Engineer: This site on the VVA0879 family protein from Latilactobacillus curvatus mixes aromatic and aliphatic side chains with charged and polar ones. A binder has to cover the greasy parts without stranding polar groups away from water.

The target is: MKEQTIQEWKADGSSLFGSNPKKWKFICPSCGHVQSGEEFEKLENCNDWQDVYTKCIGRFVDGKGCNWAAFGLFRTLGKGRKVDGKTEVFDFAMPNTEVDGNE

The starting minibinder, 79 residues long, is: QSMREEIAEMAREWREEIEGNEKLDRIERRLAAASDEEIAEIGEELGELVLEYQKLVITYELQGGGGREAARRALRANQ

Computed backbone of the complex, before any changes:
Amino acid sequence: MKEQTIQEWKADGSSLFGSNPKKWKFICPSCGHVQSGEEFEKLENCNDWQDVYTKCIGRFVDGKGCNWAAFGLFRTLGKGRKVDGKTEVFDFAMPNTEVDGNE
Amino acid sequence: QSMREEIAEMAREWREEIEGNEKLDRIERRLAAASDEEIAEIGEELGELVLEYQKLVITYELQGGGGREAARRALRANQ
Repeated sequence: MKEQTIQEWKADGSSLFGSNPKKWKFICPSCGHVQSGEEFEKLENCNDWQDVYTKCIGRFVDGKGCNWAAFGLFRTLGKGRKVDGKTEVFDFAMPNTEVDGNE
Repeated sequence: QSMREEIAEMAREWREEIEGNEKLDRIERRLAAASDEEIAEIGEELGELVLEYQKLVITYELQGGGGREAARRALRANQ
């Protein structure tokens, strides 16, 4: 599992998707659904678009995603990334690591 | 390791990180007498609290730093 500081996490998100965190894309480690804060903003039962970092969209809507969360009843270490030593979030969606300009 | 023991261990670890959170203290006390059905419910409550804390830490760090302390304060205000 990747571990990084909050500053490194912000740099990765900005490099991949630009400086607006609402446009950053995350991938659910359980079902593979790719989701963004802009998408979460539109959900009637989501009060904070920042749930995108830690909760699969299926916790809010039927028919896509699943009910996964980054830290839940059965701890699932190694399926996301850890920020500032304790905060576990979903990985950024990365369509292909070979074409990532940061390698 | 049983589900009860896993949830208790997580609650203890997160109590050290979140500090002074009465809801976490209550979670640990409730686990001692919980039925199997109640253990799953308590685990979900712990998970939601941790997820909210983690979200708040990131939220406040993106706004200018000191996110852990700001997250702790926000959680205590909502107890």

Analyst: Every structure and change in binding here is predicted, not measured. Each design is made from, and compared with, the best so far, called the reference. Initially, the binder's first helix lies against target F71, L73, F74, R75 and K86. Its third helix runs from target K55 and R59, past D48 and D51, to I6 and W9.

Engineer: How does Q54S+L62F affect the thermodynamic favourability of binding?

Analyst: It is predicted to go down. Binder Q54 originally touches target T87 and hydrogen-bonds to the E88 backbone, while binder L62 rests on target W9 and K10. The variant has no reliable pose, and this pair alone cannot show which mutation is responsible.

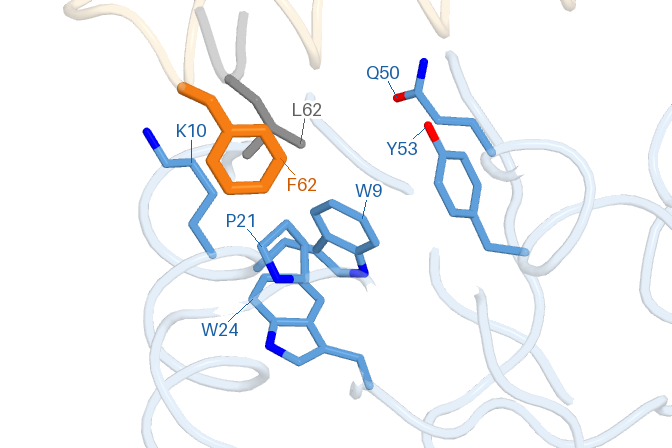
L62F near target W9, K10, P21 and W24, with the old side chain gray, the new one orange and target residues blue. Only one of the repeated predictions is pictured each time, with dashes for its possible hydrogen bonds; the discussion ignores those that don't recur across predictions.

Engineer: Tell me whether E6Q+V50T gains or loses affinity.

Analyst: It loses predicted affinity. In the reference, binder E6 grazes target F74 and binder V50 sits against target F71. Threonine may put an unwelcome hydroxyl beside that ring, but the variant's placement is too uncertain to confirm it.

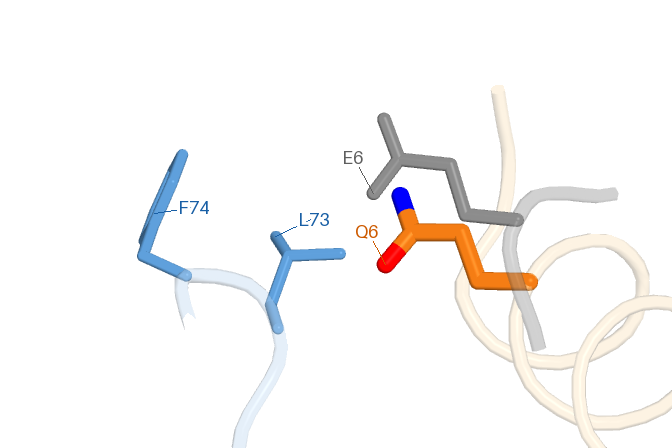
E6Q beside target L73 and F74.

Engineer: Does M10Q cost us anything in binding?

Analyst: No, predicted binding roughly holds, and the reference stays. Glutamine keeps methionine's contact with target F71 and drops the one with R75, suggesting that this first-helix position need not be hydrophobic.

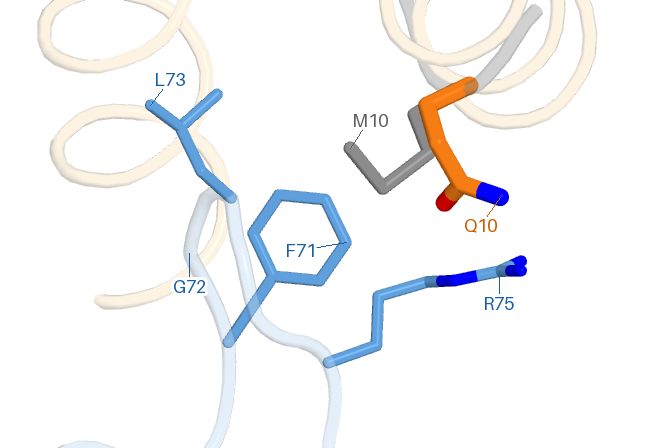
M10Q with target F71, L73 and R75.

Engineer: Where does I7F+I58Q stand relative to the reference?

Analyst: Far behind in predicted binding, with no dependable pose. Binder I7 normally covers target L73, and binder I58 nestles against target W9, Y53 and T87. Enlarging one isoleucine and making the other polar could disrupt both hydrophobic patches, though their effects cannot be separated.

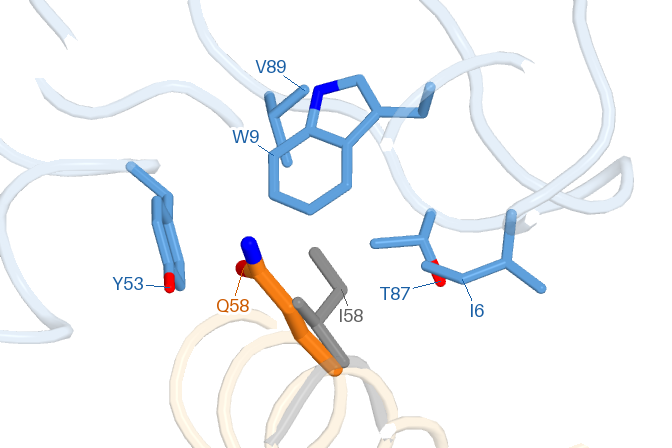
I58Q, laid onto the earlier design's pose, among target I6, W9, Y53 and T87.

Engineer: What happens to the favourability of binding with E48H+L62I?

Analyst: It falls in the prediction. Binder E48 forms salt bridges with target K55 and R59, which a mostly neutral histidine is unlikely to replace. Isoleucine also changes the shape presented to target W9 and K10. The new contacts are unresolved, so either could matter.

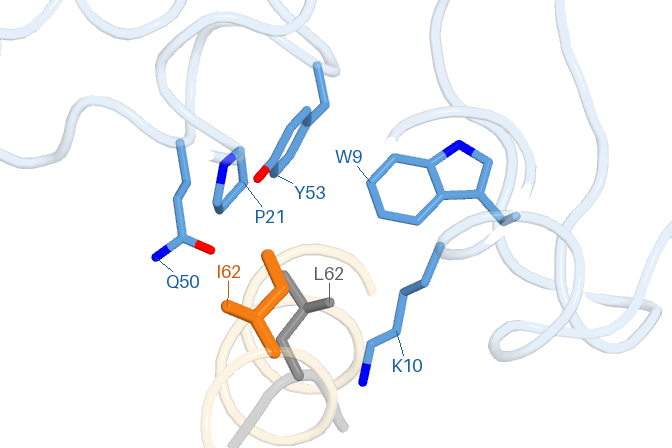
L62I near target W9, K10 and Y53.

Engineer: Does G43R+K55V gain or lose affinity?

Analyst: It is expected to lose affinity. Binder G43 only brushes target L73, while binder K55 pairs with target D48 and D51. Valine cannot form those salt bridges, and arginine may crowd the leucine, but no trustworthy pose emerges to check either idea.

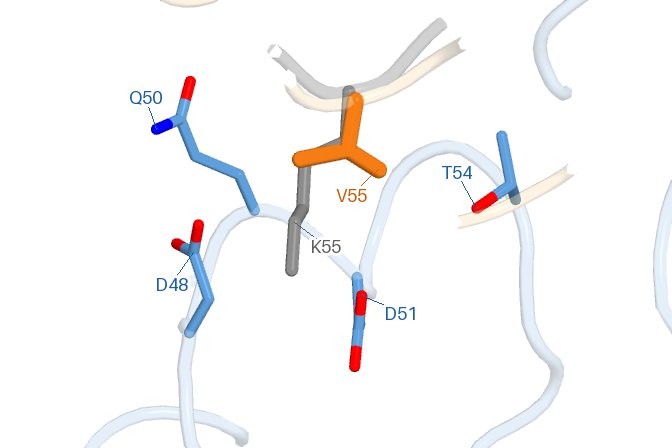
K55V facing target D48, Q50 and D51.

Engineer: Is there a binding cost to I7H+E61R?

Analyst: Yes, modelled binding weakens, and the pose is uncertain. Binder E61 touches target I6 near the like-charged D84, so arginine looks reasonable there. Any benefit may be outweighed by putting a more polar histidine against target L73, although neither mutation is isolated.

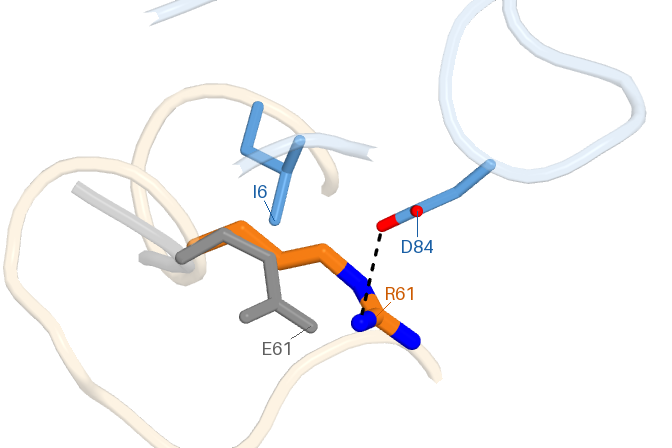
E61R beside target I6 and D84.

Engineer: Where does E48D+K55Y place against the reference?

Analyst: Behind it in computed binding, without a settled pose. Aspartate keeps its charge but has less reach toward target K55 and R59, and tyrosine offers no positive charge to target D48 and D51. Poorer charge pairing is a plausible cause.

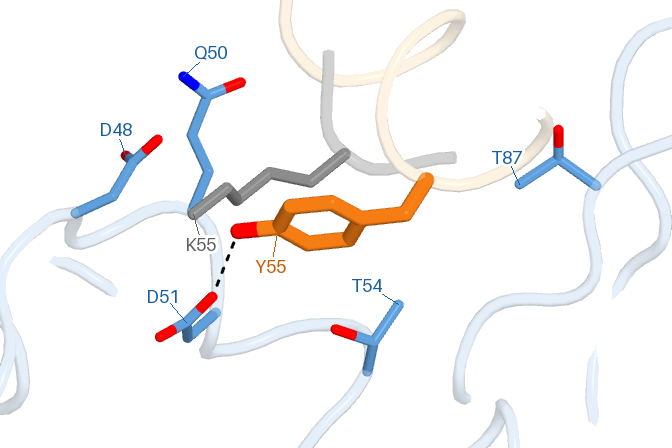
K55Y with target D48, Q50, D51 and T54.

Engineer: How does Q54S alone affect the favourability of binding?

Analyst: It is predicted to drop. Serine probably cannot reach the target E88 backbone as glutamine does, and apparently nothing in this design compensates. Its own contacts cannot be assigned reliably.

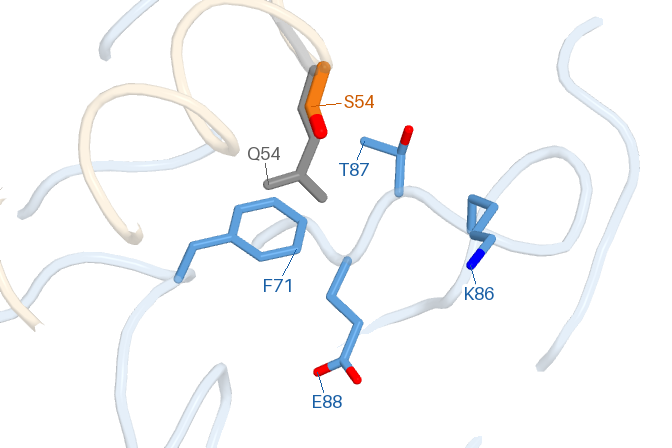
Q54S near target K86, T87 and E88.

Engineer: Tell me which way affinity moves with A40F.

Analyst: Downward, by prediction. Binder A40, in the third helix, scarcely reaches target L73. A phenyl ring might be too bulky there, but with no credible pose the contacts do not explain the loss.

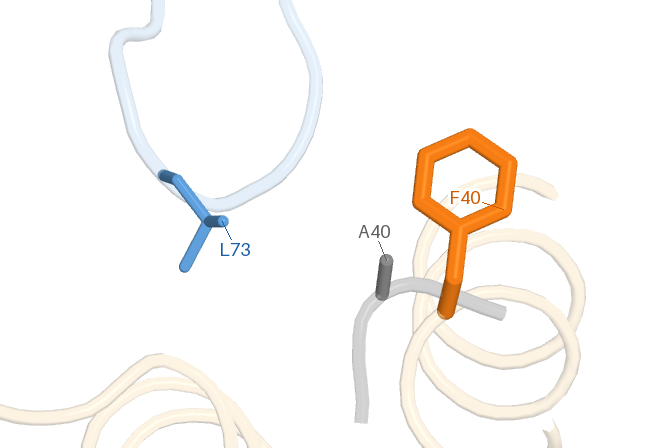
A40F beside target L73.

Engineer: Does L62F alone cost any binding?

Analyst: No, computed binding stays about level, so the reference is unchanged. The ring keeps target W9 and K10 and also reaches P21 and W24. Elsewhere, binder M10, W14 and V50 leave target F71, binder E44 meets it, and binder E13 gains a backbone hydrogen bond with target K86. These changes may cancel.

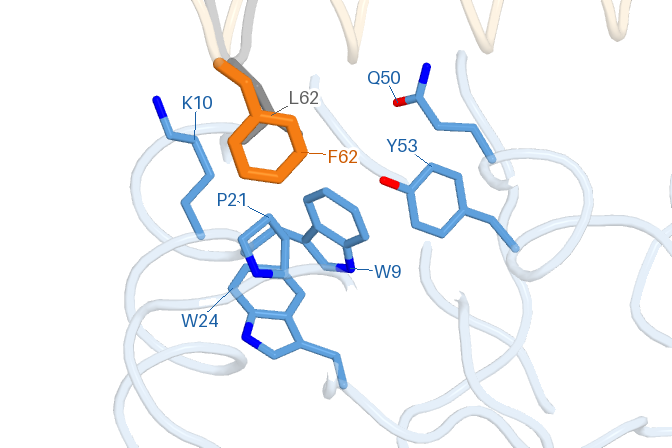
L62F among target W9, K10, P21 and W24.

Engineer: Where does L51N+Q54S stand against the reference?

Analyst: Far ahead in predicted binding, and it becomes the new reference. Binder L51 lies against target T54, K55, A69 and F71. Asparagine keeps the F71 contact and hydrogen-bonds to target D51 and T54, while binder S54 hydrogen-bonds to target T87. The pose shifts: binder E44 pairs with target R59, binder E6 meets target L73, and binder E48 settles on target F71 as binder M10, W14 and V50 leave it.

Since Q54S alone is unfavourable, L51N makes the difference here, probably by satisfying polar groups that leucine can only cover. Whether it needs the serine is unknown.

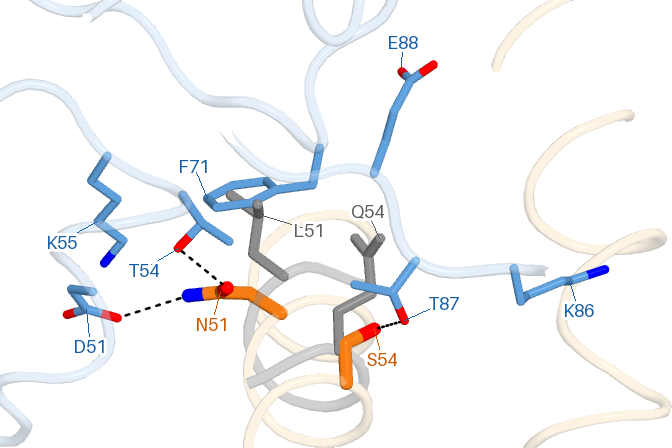
L51N+Q54S with target D51, T54, F71 and T87.

Engineer: How does the favourability of binding respond to G47S+T59Q?

Analyst: It falls sharply in the prediction. Where glycine hardly meets target F71, serine touches it and hydrogen-bonds to its backbone, and glutamine preserves threonine's bond to target Q50. However, binder E48 loses its salt bridge to target R59, and binder S54 its bond to target T87. The local gain seems to come at its neighbours' expense.

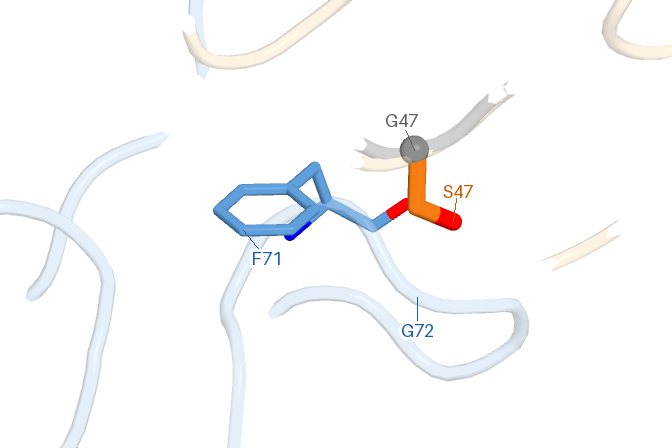
G47S beside target F71 and G72.

Engineer: Is affinity gained or lost with E6M+E52Y?

Analyst: Predicted affinity is gained, and both mutations carry forward. Methionine replaces glutamate against target L73, a better match for a greasy side chain. Binder E52 sits near the like charges of target D48 and D51; tyrosine makes no lasting contact, so any contribution probably comes from removing repulsion. Binder E13 also gains packing against target K86. Neither mutation can take sole credit.

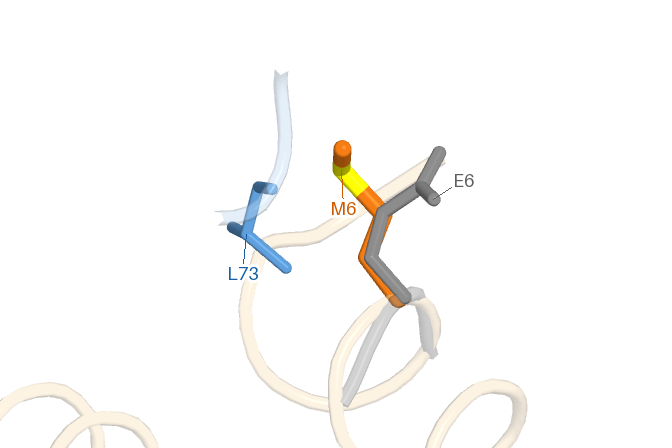
E6M against target L73.

Engineer: Do we give up any binding with E13D+E48W?

Analyst: Yes, a great deal, as modelled. Binder E13 holds target K86 through packing, a salt bridge and a backbone hydrogen bond, whereas aspartate hardly reaches it. Tryptophan stays on target F71 but forfeits the bridges to K55 and R59. The pose shifts too, breaking binder N51's hydrogen bonds and binder E44's bridge. Losing this polar network probably explains the drop.

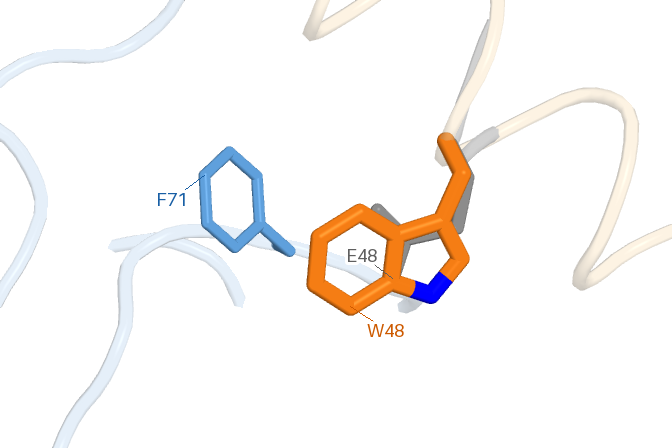
E48W beside target F71, with the old binder laid onto the new pose.

Engineer: How does G47Y+T59N compare with the reference?

Analyst: It is far behind in predicted binding. Tyrosine spreads over target F71, G72 and L73, but binder E48 loses its contact with that phenylalanine, and asparagine gives up threonine's hydrogen bond to target Q50. Glycine may leave room that the interface needs, although both designs that replace it also change binder T59.

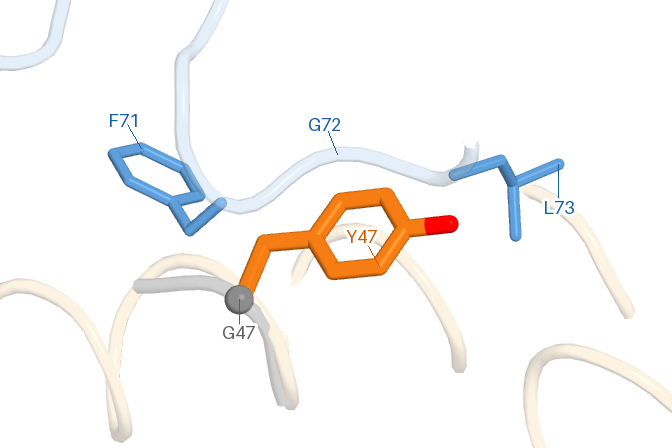
G47Y with target F71, G72 and L73.

Engineer: What does V57A+R68K do to the favourability of binding?

Analyst: It lowers it, by prediction. Binder R68, in the fourth helix, has both a salt bridge and a backbone hydrogen bond with target D84. Lysine keeps the hydrogen bond but not the bridge. Alanine, like valine, only skims target I6, and binder E13 loses its bridge to target K86. The missing charge pairs may be responsible.

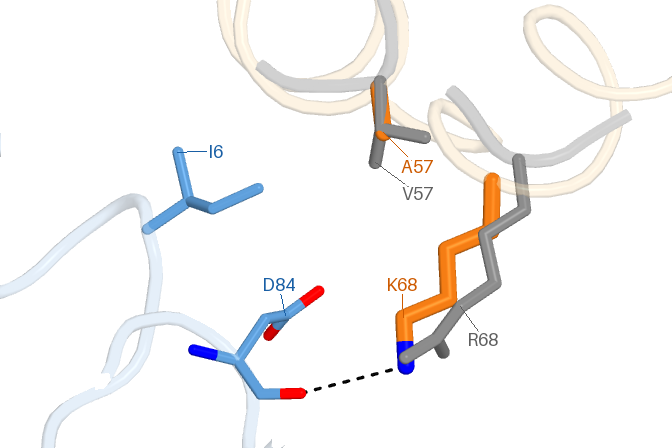
V57A+R68K near target I6 and D84.

Engineer: Tell me whether L62F gains or loses affinity on the current reference.

Analyst: It gains predicted affinity and is kept. Leucine here touches target I6 and K10, while phenylalanine adds W9, P21 and W24, though binder E13 loses its bridge to target K86. The same mutation is neutral in the starting design. It may pay off now because filling this largely hydrophobic patch no longer costs contacts with target F71.

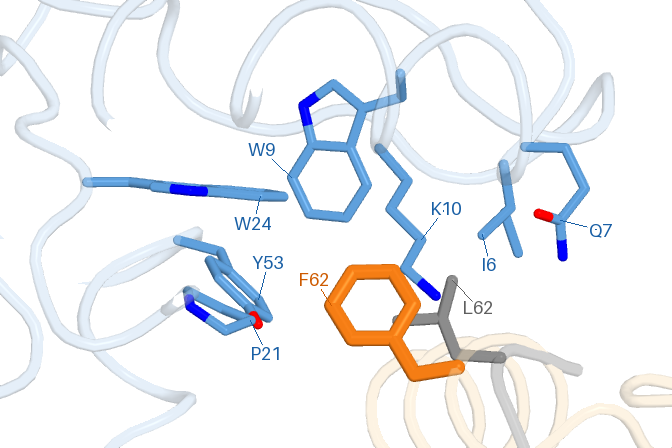
L62F among target I6, W9, K10, P21 and W24.

Engineer: Which design is best overall?

Analyst: The one carrying E6M+L51N+E52Y+Q54S+L62F. It is predicted to bind far better than the start, with a confidently modelled interface.

Its sequence is: QSMREMIAEMAREWREEIEGNEKLDRIERRLAAASDEEIAEIGEELGELVNYYSKLVITYEFQGGGGREAARRALRANQ

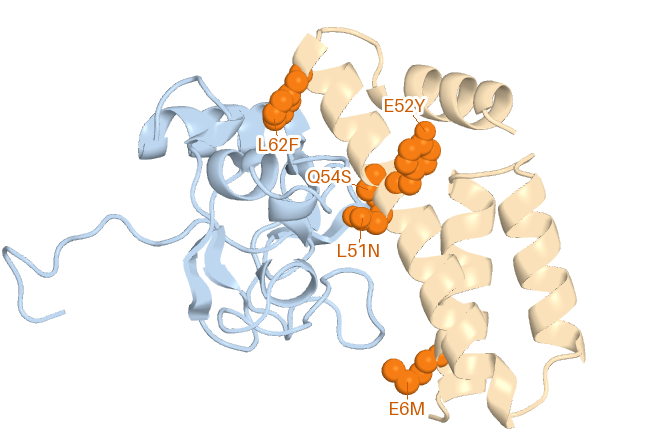
The whole final complex, with the target pale blue, the binder pale orange and side chains that differ from the start as orange spheres.

Engineer: What does this target want from a binder?

Analyst: The predictions favour a polar centre between hydrophobic ends. At one end, binder M3, M6 and I7 cover target L73. At the other, binder I58 meets target W9 and Y53, and aromatic binder F62 reaches target W9, P21 and W24. Between them, compact hydrogen-bonding side chains fit: binder N51 with target D51 and T54, binder S54 with target T87 when N51 accompanies it, and binder T59 with target Q50.

They also favour complementary charges with enough reach: binder E44 and E48 at the target's K55 and R59 patch, binder K55 at target D48 and D51, and binder R68 at target D84. In the binder, they argue against an acid at position 52, shortened or neutralised salt-bridge partners, polar replacements for I7 or I58, and added bulk at A40 or G47. Much of that rests on paired mutations, and a substitution's predicted value can change with the design around it.